Mutational study of an antibody Fv against a Grx4-family glutaredoxin

The target is a monothiol glutaredoxin of the Grx4 family from a Marinimicrobia bacterium, or possibly one domain of it. Its site spans helices and adjoining loops that mix nonpolar, polar and charged residues.

Target sequence: MVFIKGTKEMPMCGFSATVVNILNMYNLDYEFTNVLEDPNIRLKLSEFSNWPTIPQLFHNGELIGGCDITVELHNSGELKKIFEQ

Starting Fv: VH: QVQLVQSGAEVKKPGSSVKVSCKASGYSFIFFSMHWVRQAPGQGLEWIGYIFRFFGNEEYNQKFKDKATITADESTNTAYMELSSLRSEDTAVYYCARDSEDRLYWGQGTLVTVSS VL: DIQMTQSPSTLSASVGDRVTITCSASSSDYDLHWYQQKPGKAPKLLIYTNSNLASGVPARFSGSGSGTEFTLTISSLQPDDFATYYCHQFVFDYLTFGQGTKVEVK

In silico complex, binder last:
């Protein structure tokens, strides 16, 4: 699951676009939530995750991180290992 | 840690050009946009444009479309901004800035002075 | 076309004063950030995403607001706080800035 601004087909910020494009490199069937549809989604998500910014990437119910962390994990090869679990 | 180190101050004559560099370290250069922002003496911040190598695009504030050209060299993690047909009103401090979700990371600024 | 208006443009204050700076945006779709800038220095982040205090920033700084109206407050002005303040938004991938508010010694 990834929480983004916009959709997988039309991300509405550069950070959401980057995360979506990285995820698409792994040929994953992942779900998304567009936080722009309801301001309460973002507020409750950030309270739950203790993470104030969008995007937020989750794997198996756990927060992986936002854009910067996703990029770091992708470049180190650790993101591939996480998705293989 | 993110660091942006810009080239040194320049003094130029009207009608000439200048190329300012911004060397990035501490992050994956292509995955984030690099912006250029200017500040004339005693004035506010003006956005010039950005380059985003992951998506292969550049965008410019319409005010600067015919003034500025932004490029990058991925092999050296360096962004460039070239200003053409310099005039005295182009005298300003020029900053590079990398965006992230929660902030901009700023270079130290490059003073470009255009005088006869 | 996204435009931001800061108020006031200049503010004279004394140490200990409560200082309030406002920023109005023409669109409610974007988060707002606050920067402090001192002469000869690059801007420094104070508040990100409307109300979150940046690391190392004193607790006397606070941000509030949502939608199109935002406020930066300094609860008790200190000598180090005489500076120019900018509101900022990312509009898609574009940067926009307010015109700035200079906080001066009264």
């Amino acid at each position: 699951m990834v929480f983004i601004k916009g959709t997988k087909e039309m991300p509405m910020c550069g950070f959401s676009a980057t995360v979506v494009n990285i995820l698409n490199m792994y040929n994953l069937d992942y779900e998304f939530t567009n936080v722009l549809e309801d301001p309460n989604i973002r507020l409750k998500l950030s309270e739950f995750s203790n993470w104030p910014t969008i995007p937020q990437l989750f794997h198996n119910g756990e927060l992986i991180g936002g854009c910067d962390i996703t990029v770091e994990l992708h470049n180190s090869g650790e993101l591939k290992k996480i998705f293989e679990q | 840690q993110v660091q942006l180190v810009q080239s040194g101050a320049e003094v130029k004559k009207p009608g000439s050009s200048v190329k300012v560099s911004c060397k990035a370290s501490g992050y994956s250069f292509i995955f984030f946009s690099m912006h250029w922002v200017r500040q004339a003496p005693g004035q506010g911040l003006e956005w010039i444009g950005y380059i985003f190598r992951f998506f292969g695009n550049e965008e410019y504030n319409q005010k600067f479309k015919d003034k500025a050209t932004i490029t990058a060299d991925e092999s050296t993690n360096t962004a460039y901004m070239e200003l053409s047909s310099l005039r005295s009103e182009d005298t300003a401090v020029y900053y590079c800035a990398r965006d992230s979700e929660d902030r901009l990371y700023w270079g130290q600024g490059t003073l470009v002075t255009v005088s006869s | 076309d996204i435009q931001m208006t800061q108020s006031p443009s200049t503010l004279s204050a004394s140490v200990g004063d409560r200082v309030t700076i406002t920023c109005s945006a023409s669109s409610s779709d974007y988060d707002l950030h606050w920067y402090q800038q001192k002469p000869g220095k690059a801007p420094k982040l104070l508040i990100y995403t409307n109300s979150n205090l940046a690391s190392g920033v004193p607790a006397r700084f606070s941000g509030s607001g949502s939608g199109t109206e935002f406020t930066l407050t300094i609860s008790s002005l200190q000598p180090d706080d005489f500076a120019t303040y900018y509101c900022h938004q990312f509009v898609f991938d574009y940067l926009t800035f307010g015109q700035g508010t200079k906080v001066e010694v009264k």

All structures, and every judgment of how a mutation affects binding, are computed rather than measured. Numbering is sequential along each chain and follows no antibody scheme. Binder residues are labelled heavy or light; all others belong to the target.

In the starting model, heavy Phe31, Phe32, Phe54 and Phe55 lie against the target's helices. Heavy Arg98 forms a salt bridge with target Asp68, and light Asp31 pairs with target Lys5 and Arg42. Each round mutates the best design so far, called the parent sequence, and is compared with it.

1. Changing light phenylalanine 92 to leucine gives a loss of predicted affinity, and the parent sequence stands. The CDR-L3 ring rests on target Met12, whereas the variant cannot be placed reliably. Leucine is also hydrophobic, so the ring's size or flatness may matter.

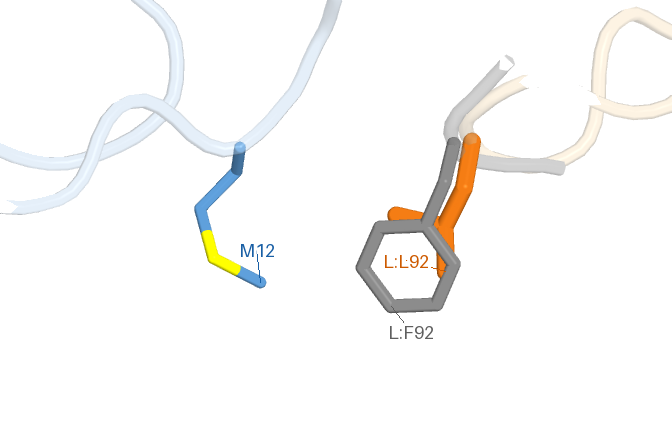
Light phenylalanine 92 to leucine beside target Met12, with the old side chain gray, the new one orange and the target's residues blue. Throughout, dashed lines are the polar contacts of just the one model drawn; the text counts only contacts that most of the models share.

2. With heavy serine 28 to proline and light tyrosine 30 to aspartate, the modelled interaction gains considerable strength over the parent sequence. In CDR-H1, proline trades a hydrogen bond to target Asn75 for packing against Val71 and Asn75. Light Asp30 grazes target Lys5, a complementary charge, where tyrosine had no stable contact. Elsewhere, heavy Glu101 gains hydrogen bonds to target Thr53 and the Asp68 backbone, while light Asp93 loses its bond to the Gly14 backbone. Neither mutation can be credited alone, and both are carried forward.

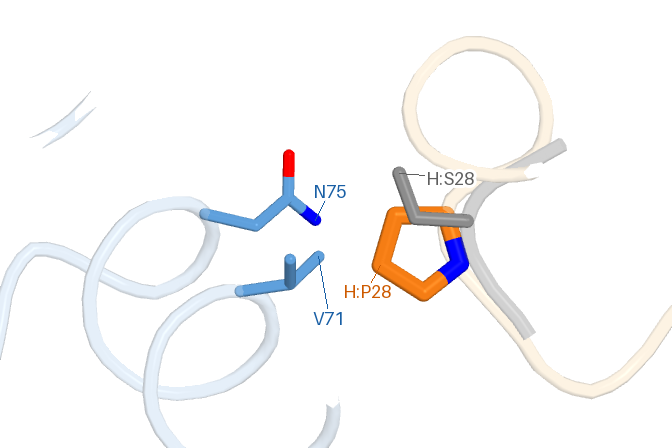
Heavy serine 28 to proline, with target Val71 and Asn75.

3. Here heavy phenylalanine 32 to aspartate sharply lowers predicted binding and is discarded. The ring lies across target Asp68 and Val71, and the variant has no dependable bound model. Aspartate removes nonpolar surface and would probably be repelled by Asp68.

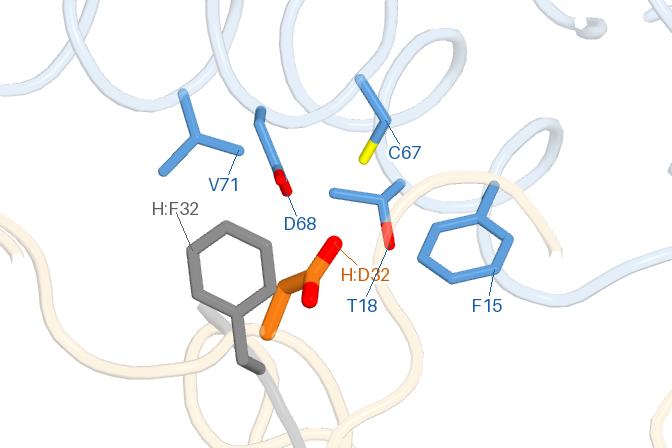
Heavy phenylalanine 32 to aspartate, with target Phe15, Thr18, Cys67, Asp68 and Val71.

4. The light aspartate 31 to glutamate variant loses predicted affinity and is not kept. Both salt bridges, to target Lys5 and Arg42, survive, and packing on Arg42 is added. However, light Asp29 loses its contacts with Lys5 and Leu36, and light Phe92 leaves Cys13. The extra methylene may displace CDR-L1 as it accommodates the same charge pairs.

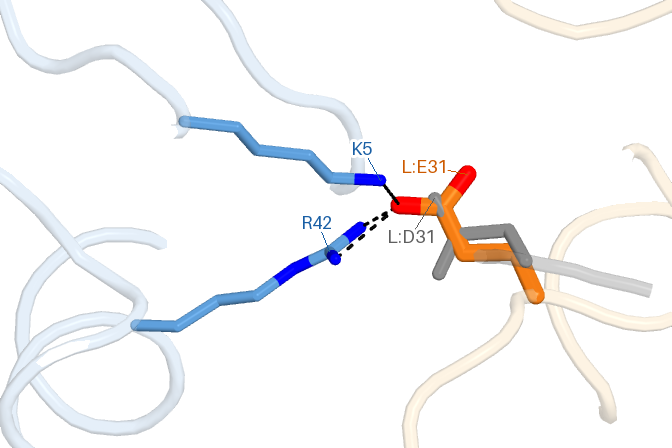
Light aspartate 31 to glutamate, with target Lys5 and Arg42.

5. Predicted affinity for heavy phenylalanine 32 to arginine with heavy arginine 98 to glycine goes down steeply, and the pair is dropped. Heavy Arg32 touches target Phe15 and Cys67 and takes over the Asp68 salt bridge from heavy Arg98. The ring's contact with Val71 disappears, as does the bond from heavy Glu101 to Thr53. Relocating the positive charge apparently fails to replace what the two original residues supply.

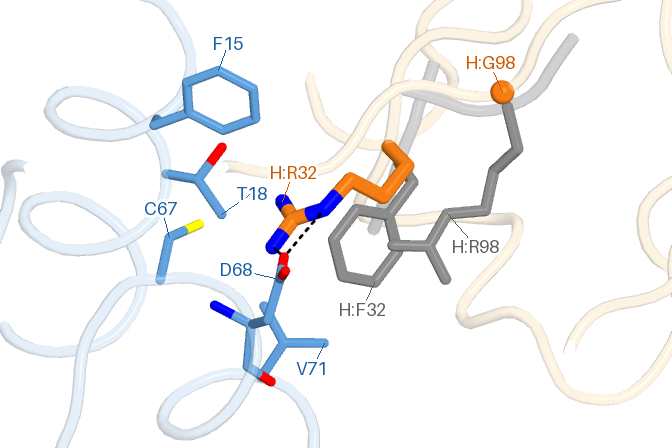
Heavy phenylalanine 32 to arginine and heavy arginine 98 to glycine, with target Phe15, Thr18, Cys67, Asp68 and Val71.

6. Changing heavy phenylalanine 32 to isoleucine gives a large loss of predicted affinity, so phenylalanine stays. No reliable placement emerges even with this nonpolar substitute. The surface at target Asp68 and Val71 seems to favor a broad ring over a branched chain.

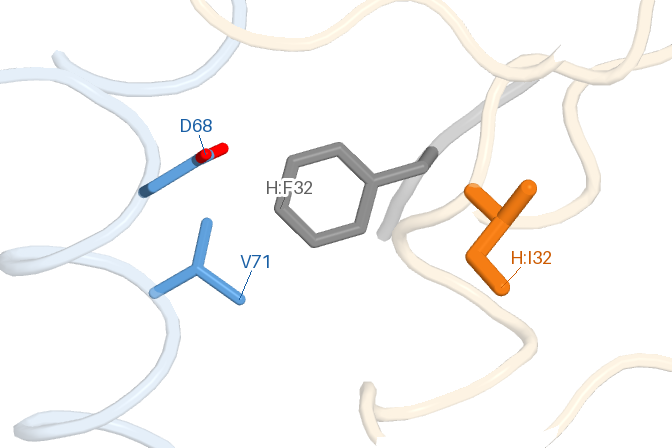
Heavy phenylalanine 32 to isoleucine, with target Asp68 and Val71.

7. With heavy proline 28 to arginine and light aspartate 31 to serine, the modelled interaction loses much of its strength, and both are rejected. The mutations remove the proline that sits on target Val71 and Asn75 and the charge that pairs with Lys5 and Arg42. The variant's position is uncertain, and the two effects cannot be separated.

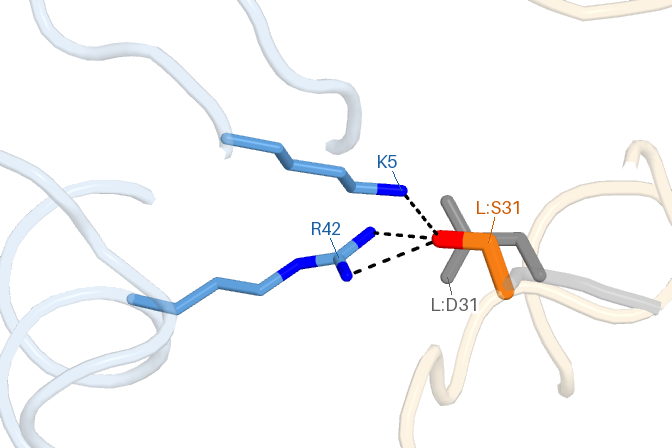
Light aspartate 31 to serine, with target Lys5 and Arg42.

8. Here heavy arginine 98 to leucine greatly lowers predicted binding and is set aside. Leucine cannot make the salt bridge to target Asp68, and the complex is no longer modelled with confidence. Together with round 5, this suggests that the arginine matters, through its charge or by supporting CDR-H3.

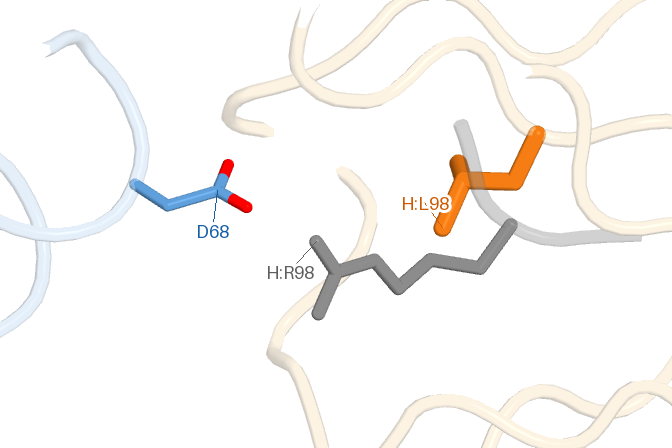
Heavy arginine 98 to leucine, with target Asp68.

9. The variant with heavy aspartate 99 to glycine and heavy serine 100 to glutamine roughly keeps its predicted affinity, and the parent sequence is retained. Glycine only brushes target Phe15, where aspartate packed, and glutamine replaces a hydrogen bond to Asp68 with packing. A few other contacts also lapse, so the contacts alone do not explain the tolerance.

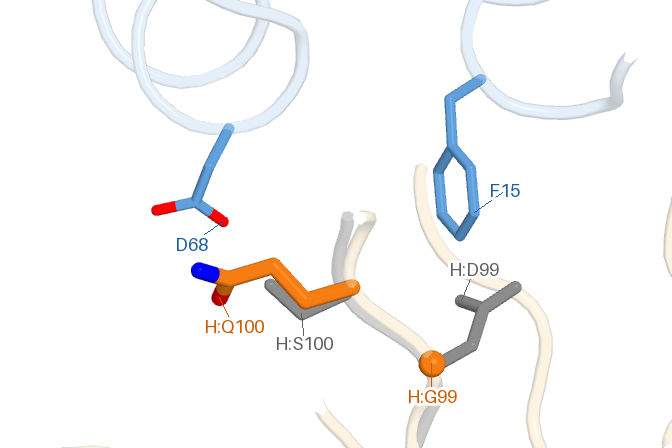
Heavy aspartate 99 to glycine and heavy serine 100 to glutamine, with target Phe15 and Asp68.

10. Predicted affinity for the light phenylalanine 92 to isoleucine variant goes down, and the ring stays. Phenylalanine covers target Met12 and Cys13, while isoleucine scarcely reaches Met12. As with leucine, a smaller aliphatic group appears unable to span this loop.

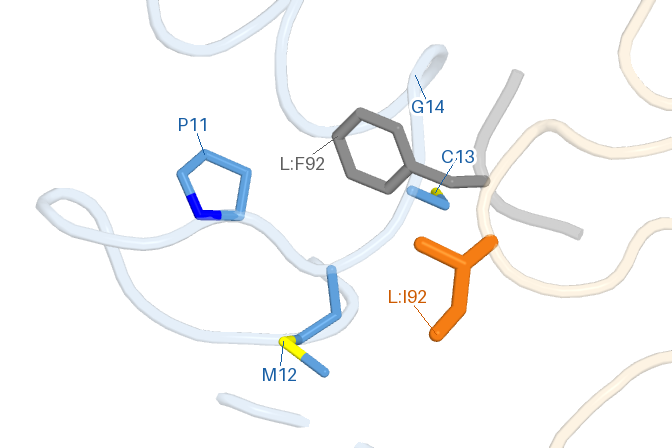
Light phenylalanine 92 to isoleucine, with target Pro11, Met12, Cys13 and Gly14.

11. Combining heavy serine 100 to proline with light tyrosine 48 to aspartate gives a large loss of predicted affinity, and neither is kept. The serine hydrogen-bonds to target Asp68, and the framework tyrosine lies on Pro52 and Thr53. The variant yields no trustworthy complex. Proline may distort CDR-H3, the lost ring may be costly, or both.

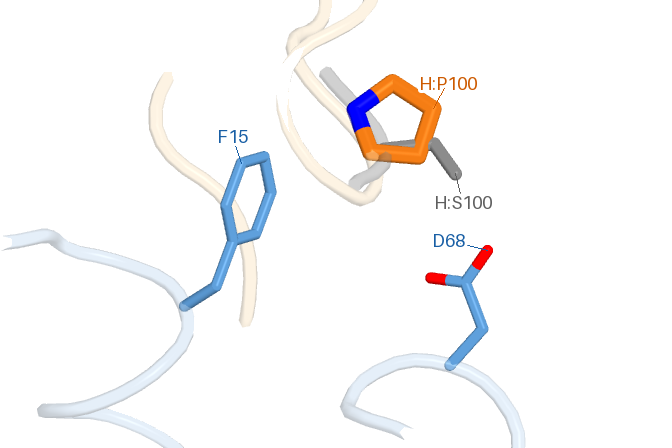
Heavy serine 100 to proline, with target Phe15 and Asp68.

12. With heavy phenylalanine 52 to tyrosine and heavy aspartate 102 to glutamine, the modelled interaction loses strength against the parent sequence, which stands. Tyrosine adds a hydrogen bond to target Thr18, and glutamine removes a negative charge near Asp68 while skimming Trp51, Pro52 and Thr53. However, heavy Phe31 loses packing on Ile22, and heavy Phe54 on Thr18 and Asn21. These losses may outweigh the polar gains.

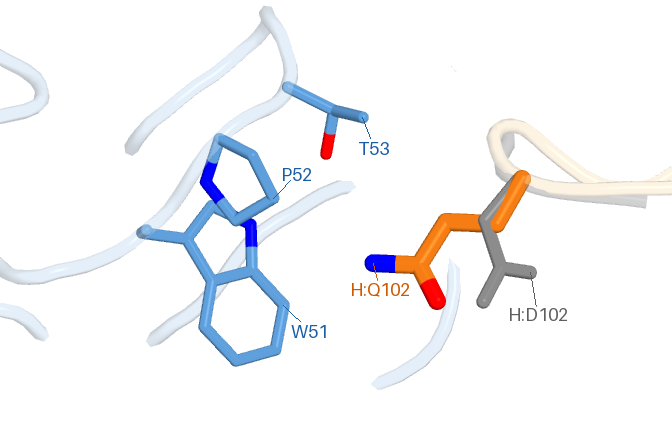
Heavy aspartate 102 to glutamine, with target Trp51, Pro52 and Thr53.

13. Here light aspartate 93 to phenylalanine raises predicted binding and enters the parent sequence. Aspartate, having lost its hydrogen bond in round 2, makes only marginal contact with target Gly14, whereas phenylalanine packs against it. Glycine has no side chain, which plausibly leaves room for a ring to lie on the backbone.

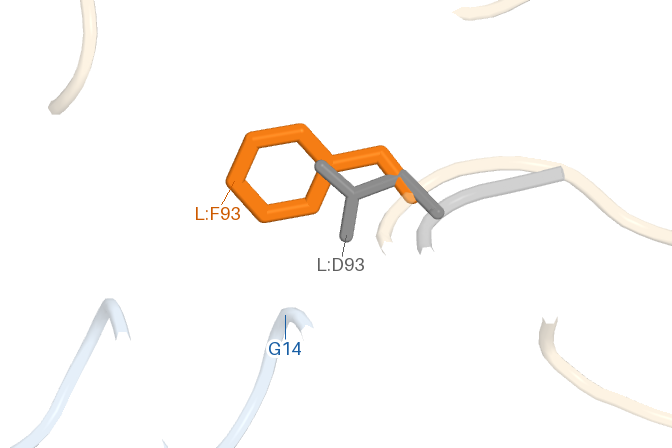
Light aspartate 93 to phenylalanine, with target Gly14.

14. The variant with heavy phenylalanine 54 to valine and heavy serine 100 to asparagine loses much of its predicted affinity and is discarded. The CDR-H2 ring spans target Thr18, Asn21, Ile22 and Met25, but valine only grazes Asn21. Asparagine preserves the hydrogen bond to Asp68. Lost helix coverage is the likelier cause, although the mutations are not tested separately and heavy Glu101 also loses its bond to Thr53.

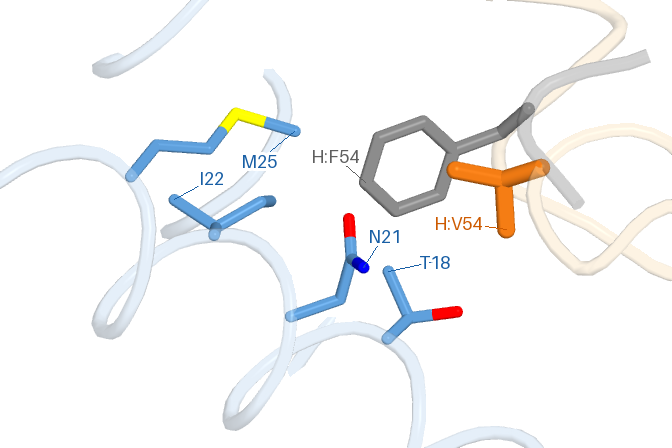
Heavy phenylalanine 54 to valine, with target Thr18, Asn21, Ile22 and Met25.

15. Predicted affinity for heavy phenylalanine 31 to tyrosine with light asparagine 52 to tyrosine goes up, and both are carried forward. Heavy Tyr31 keeps the packing on target Val71 and His74, extends it to Asn75 and hydrogen-bonds to His74. Light Tyr52 rests on Pro52, as asparagine did, and aromatic rings often stack well on proline. Either mutation could account for the gain.

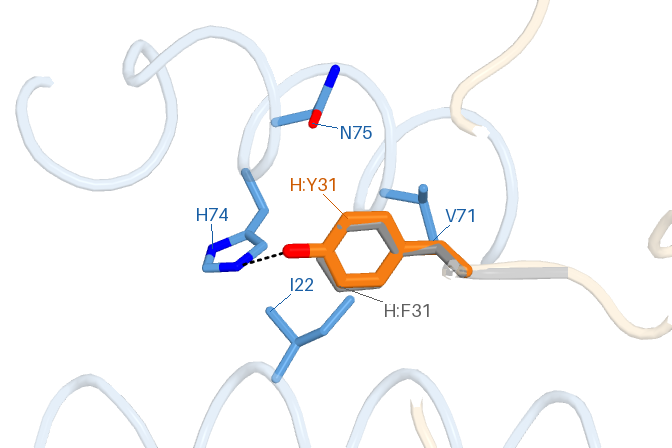
Heavy phenylalanine 31 to tyrosine, with target Ile22, Val71, His74 and Asn75.

16. Returning light aspartate 30 to tyrosine while changing light phenylalanine 92 to valine gives a loss of predicted affinity, and the pair is dropped. Light position 30 makes only glancing contacts in either form. Valine forms a main-chain hydrogen bond with target Gly14 but gives up the ring's packing on Met12, Cys13, Gly14 and Ala17. This agrees with rounds 1 and 10, though the lost charge may contribute.

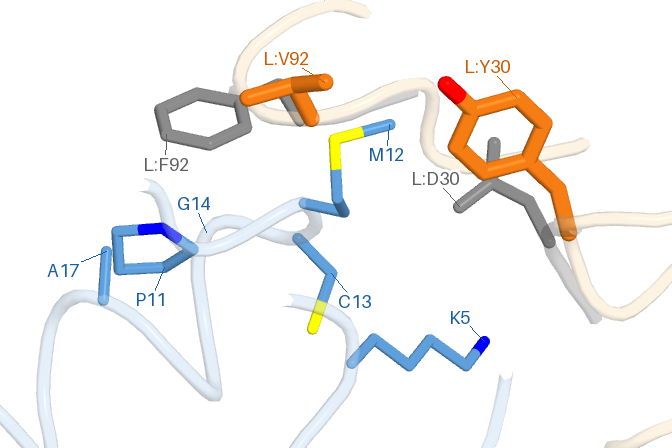
Light aspartate 30 to tyrosine and light phenylalanine 92 to valine, with target Lys5, Pro11, Met12, Cys13, Gly14 and Ala17.

17. With heavy glutamate 101 to phenylalanine, the modelled interaction loses considerable strength, and glutamate stays. Although close to the like charge of target Asp68, it hydrogen-bonds to Thr53 and the backbone of Cys67 and Asp68. These two residues begin a helix, where free amide groups typically suit a carboxylate. Phenylalanine touches Thr53 and Asp68 but makes none of those bonds, and light Asp31 loses its salt bridge to Lys5. The bridge from heavy Arg98 to Asp68, by now absent from the parent sequence's model, returns without making up the loss.

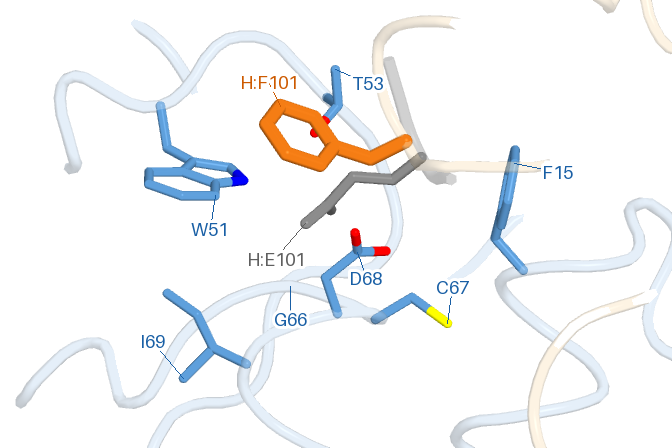
Heavy glutamate 101 to phenylalanine, with target Phe15, Trp51, Thr53, Gly66, Cys67, Asp68 and Ile69.

The best design is the product of round 15. It carries heavy serine 28 to proline, heavy phenylalanine 31 to tyrosine, light tyrosine 30 to aspartate, light asparagine 52 to tyrosine and light aspartate 93 to phenylalanine. Its interface is modelled confidently, and it is predicted to bind far better than the starting Fv.

Final Fv: VH: QVQLVQSGAEVKKPGSSVKVSCKASGYPFIYFSMHWVRQAPGQGLEWIGYIFRFFGNEEYNQKFKDKATITADESTNTAYMELSSLRSEDTAVYYCARDSEDRLYWGQGTLVTVSS VL: DIQMTQSPSTLSASVGDRVTITCSASSSDDDLHWYQQKPGKAPKLLIYTNSYLASGVPARFSGSGSGTEFTLTISSLQPDDFATYYCHQFVFFYLTFGQGTKVEVK

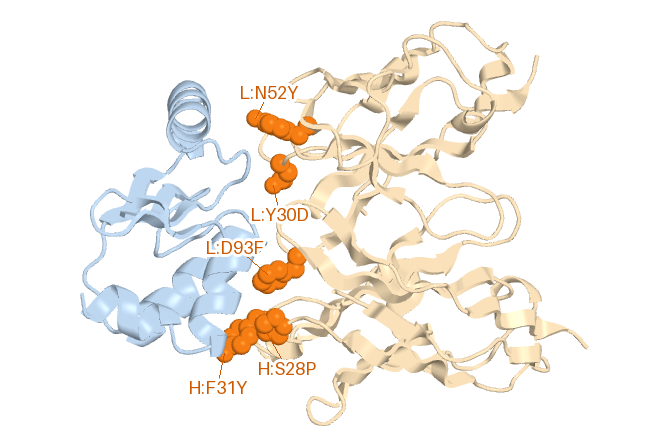
The whole final complex, with the target pale blue, the binder pale orange and the side chains that differ from the start as orange spheres.

Against this target, the predictions favor broad aromatic coverage around a few precisely placed charges. The preferred rings are heavy Phe32 on target Asp68 and Val71, heavy Phe54 along the helix from Thr18 to Met25, and light Phe92 and Phe93 around target Met12 to Gly14. The preferred charges are heavy Glu101 at the backbone of Cys67 and Asp68, the short light Asp31 at Lys5 and Arg42, and heavy Arg98, although its salt bridge does not persist in every model. Heavy Pro28 with light Asp30, and heavy Tyr31 with light Tyr52, are supported only as pairs, while heavy positions 99 and 100 tolerate glycine and glutamine together. The predictions argue against replacing the interface rings with aliphatic or charged residues, lengthening light Asp31, exchanging the key charges for hydrophobic groups, and adding polar contacts at the expense of existing packing.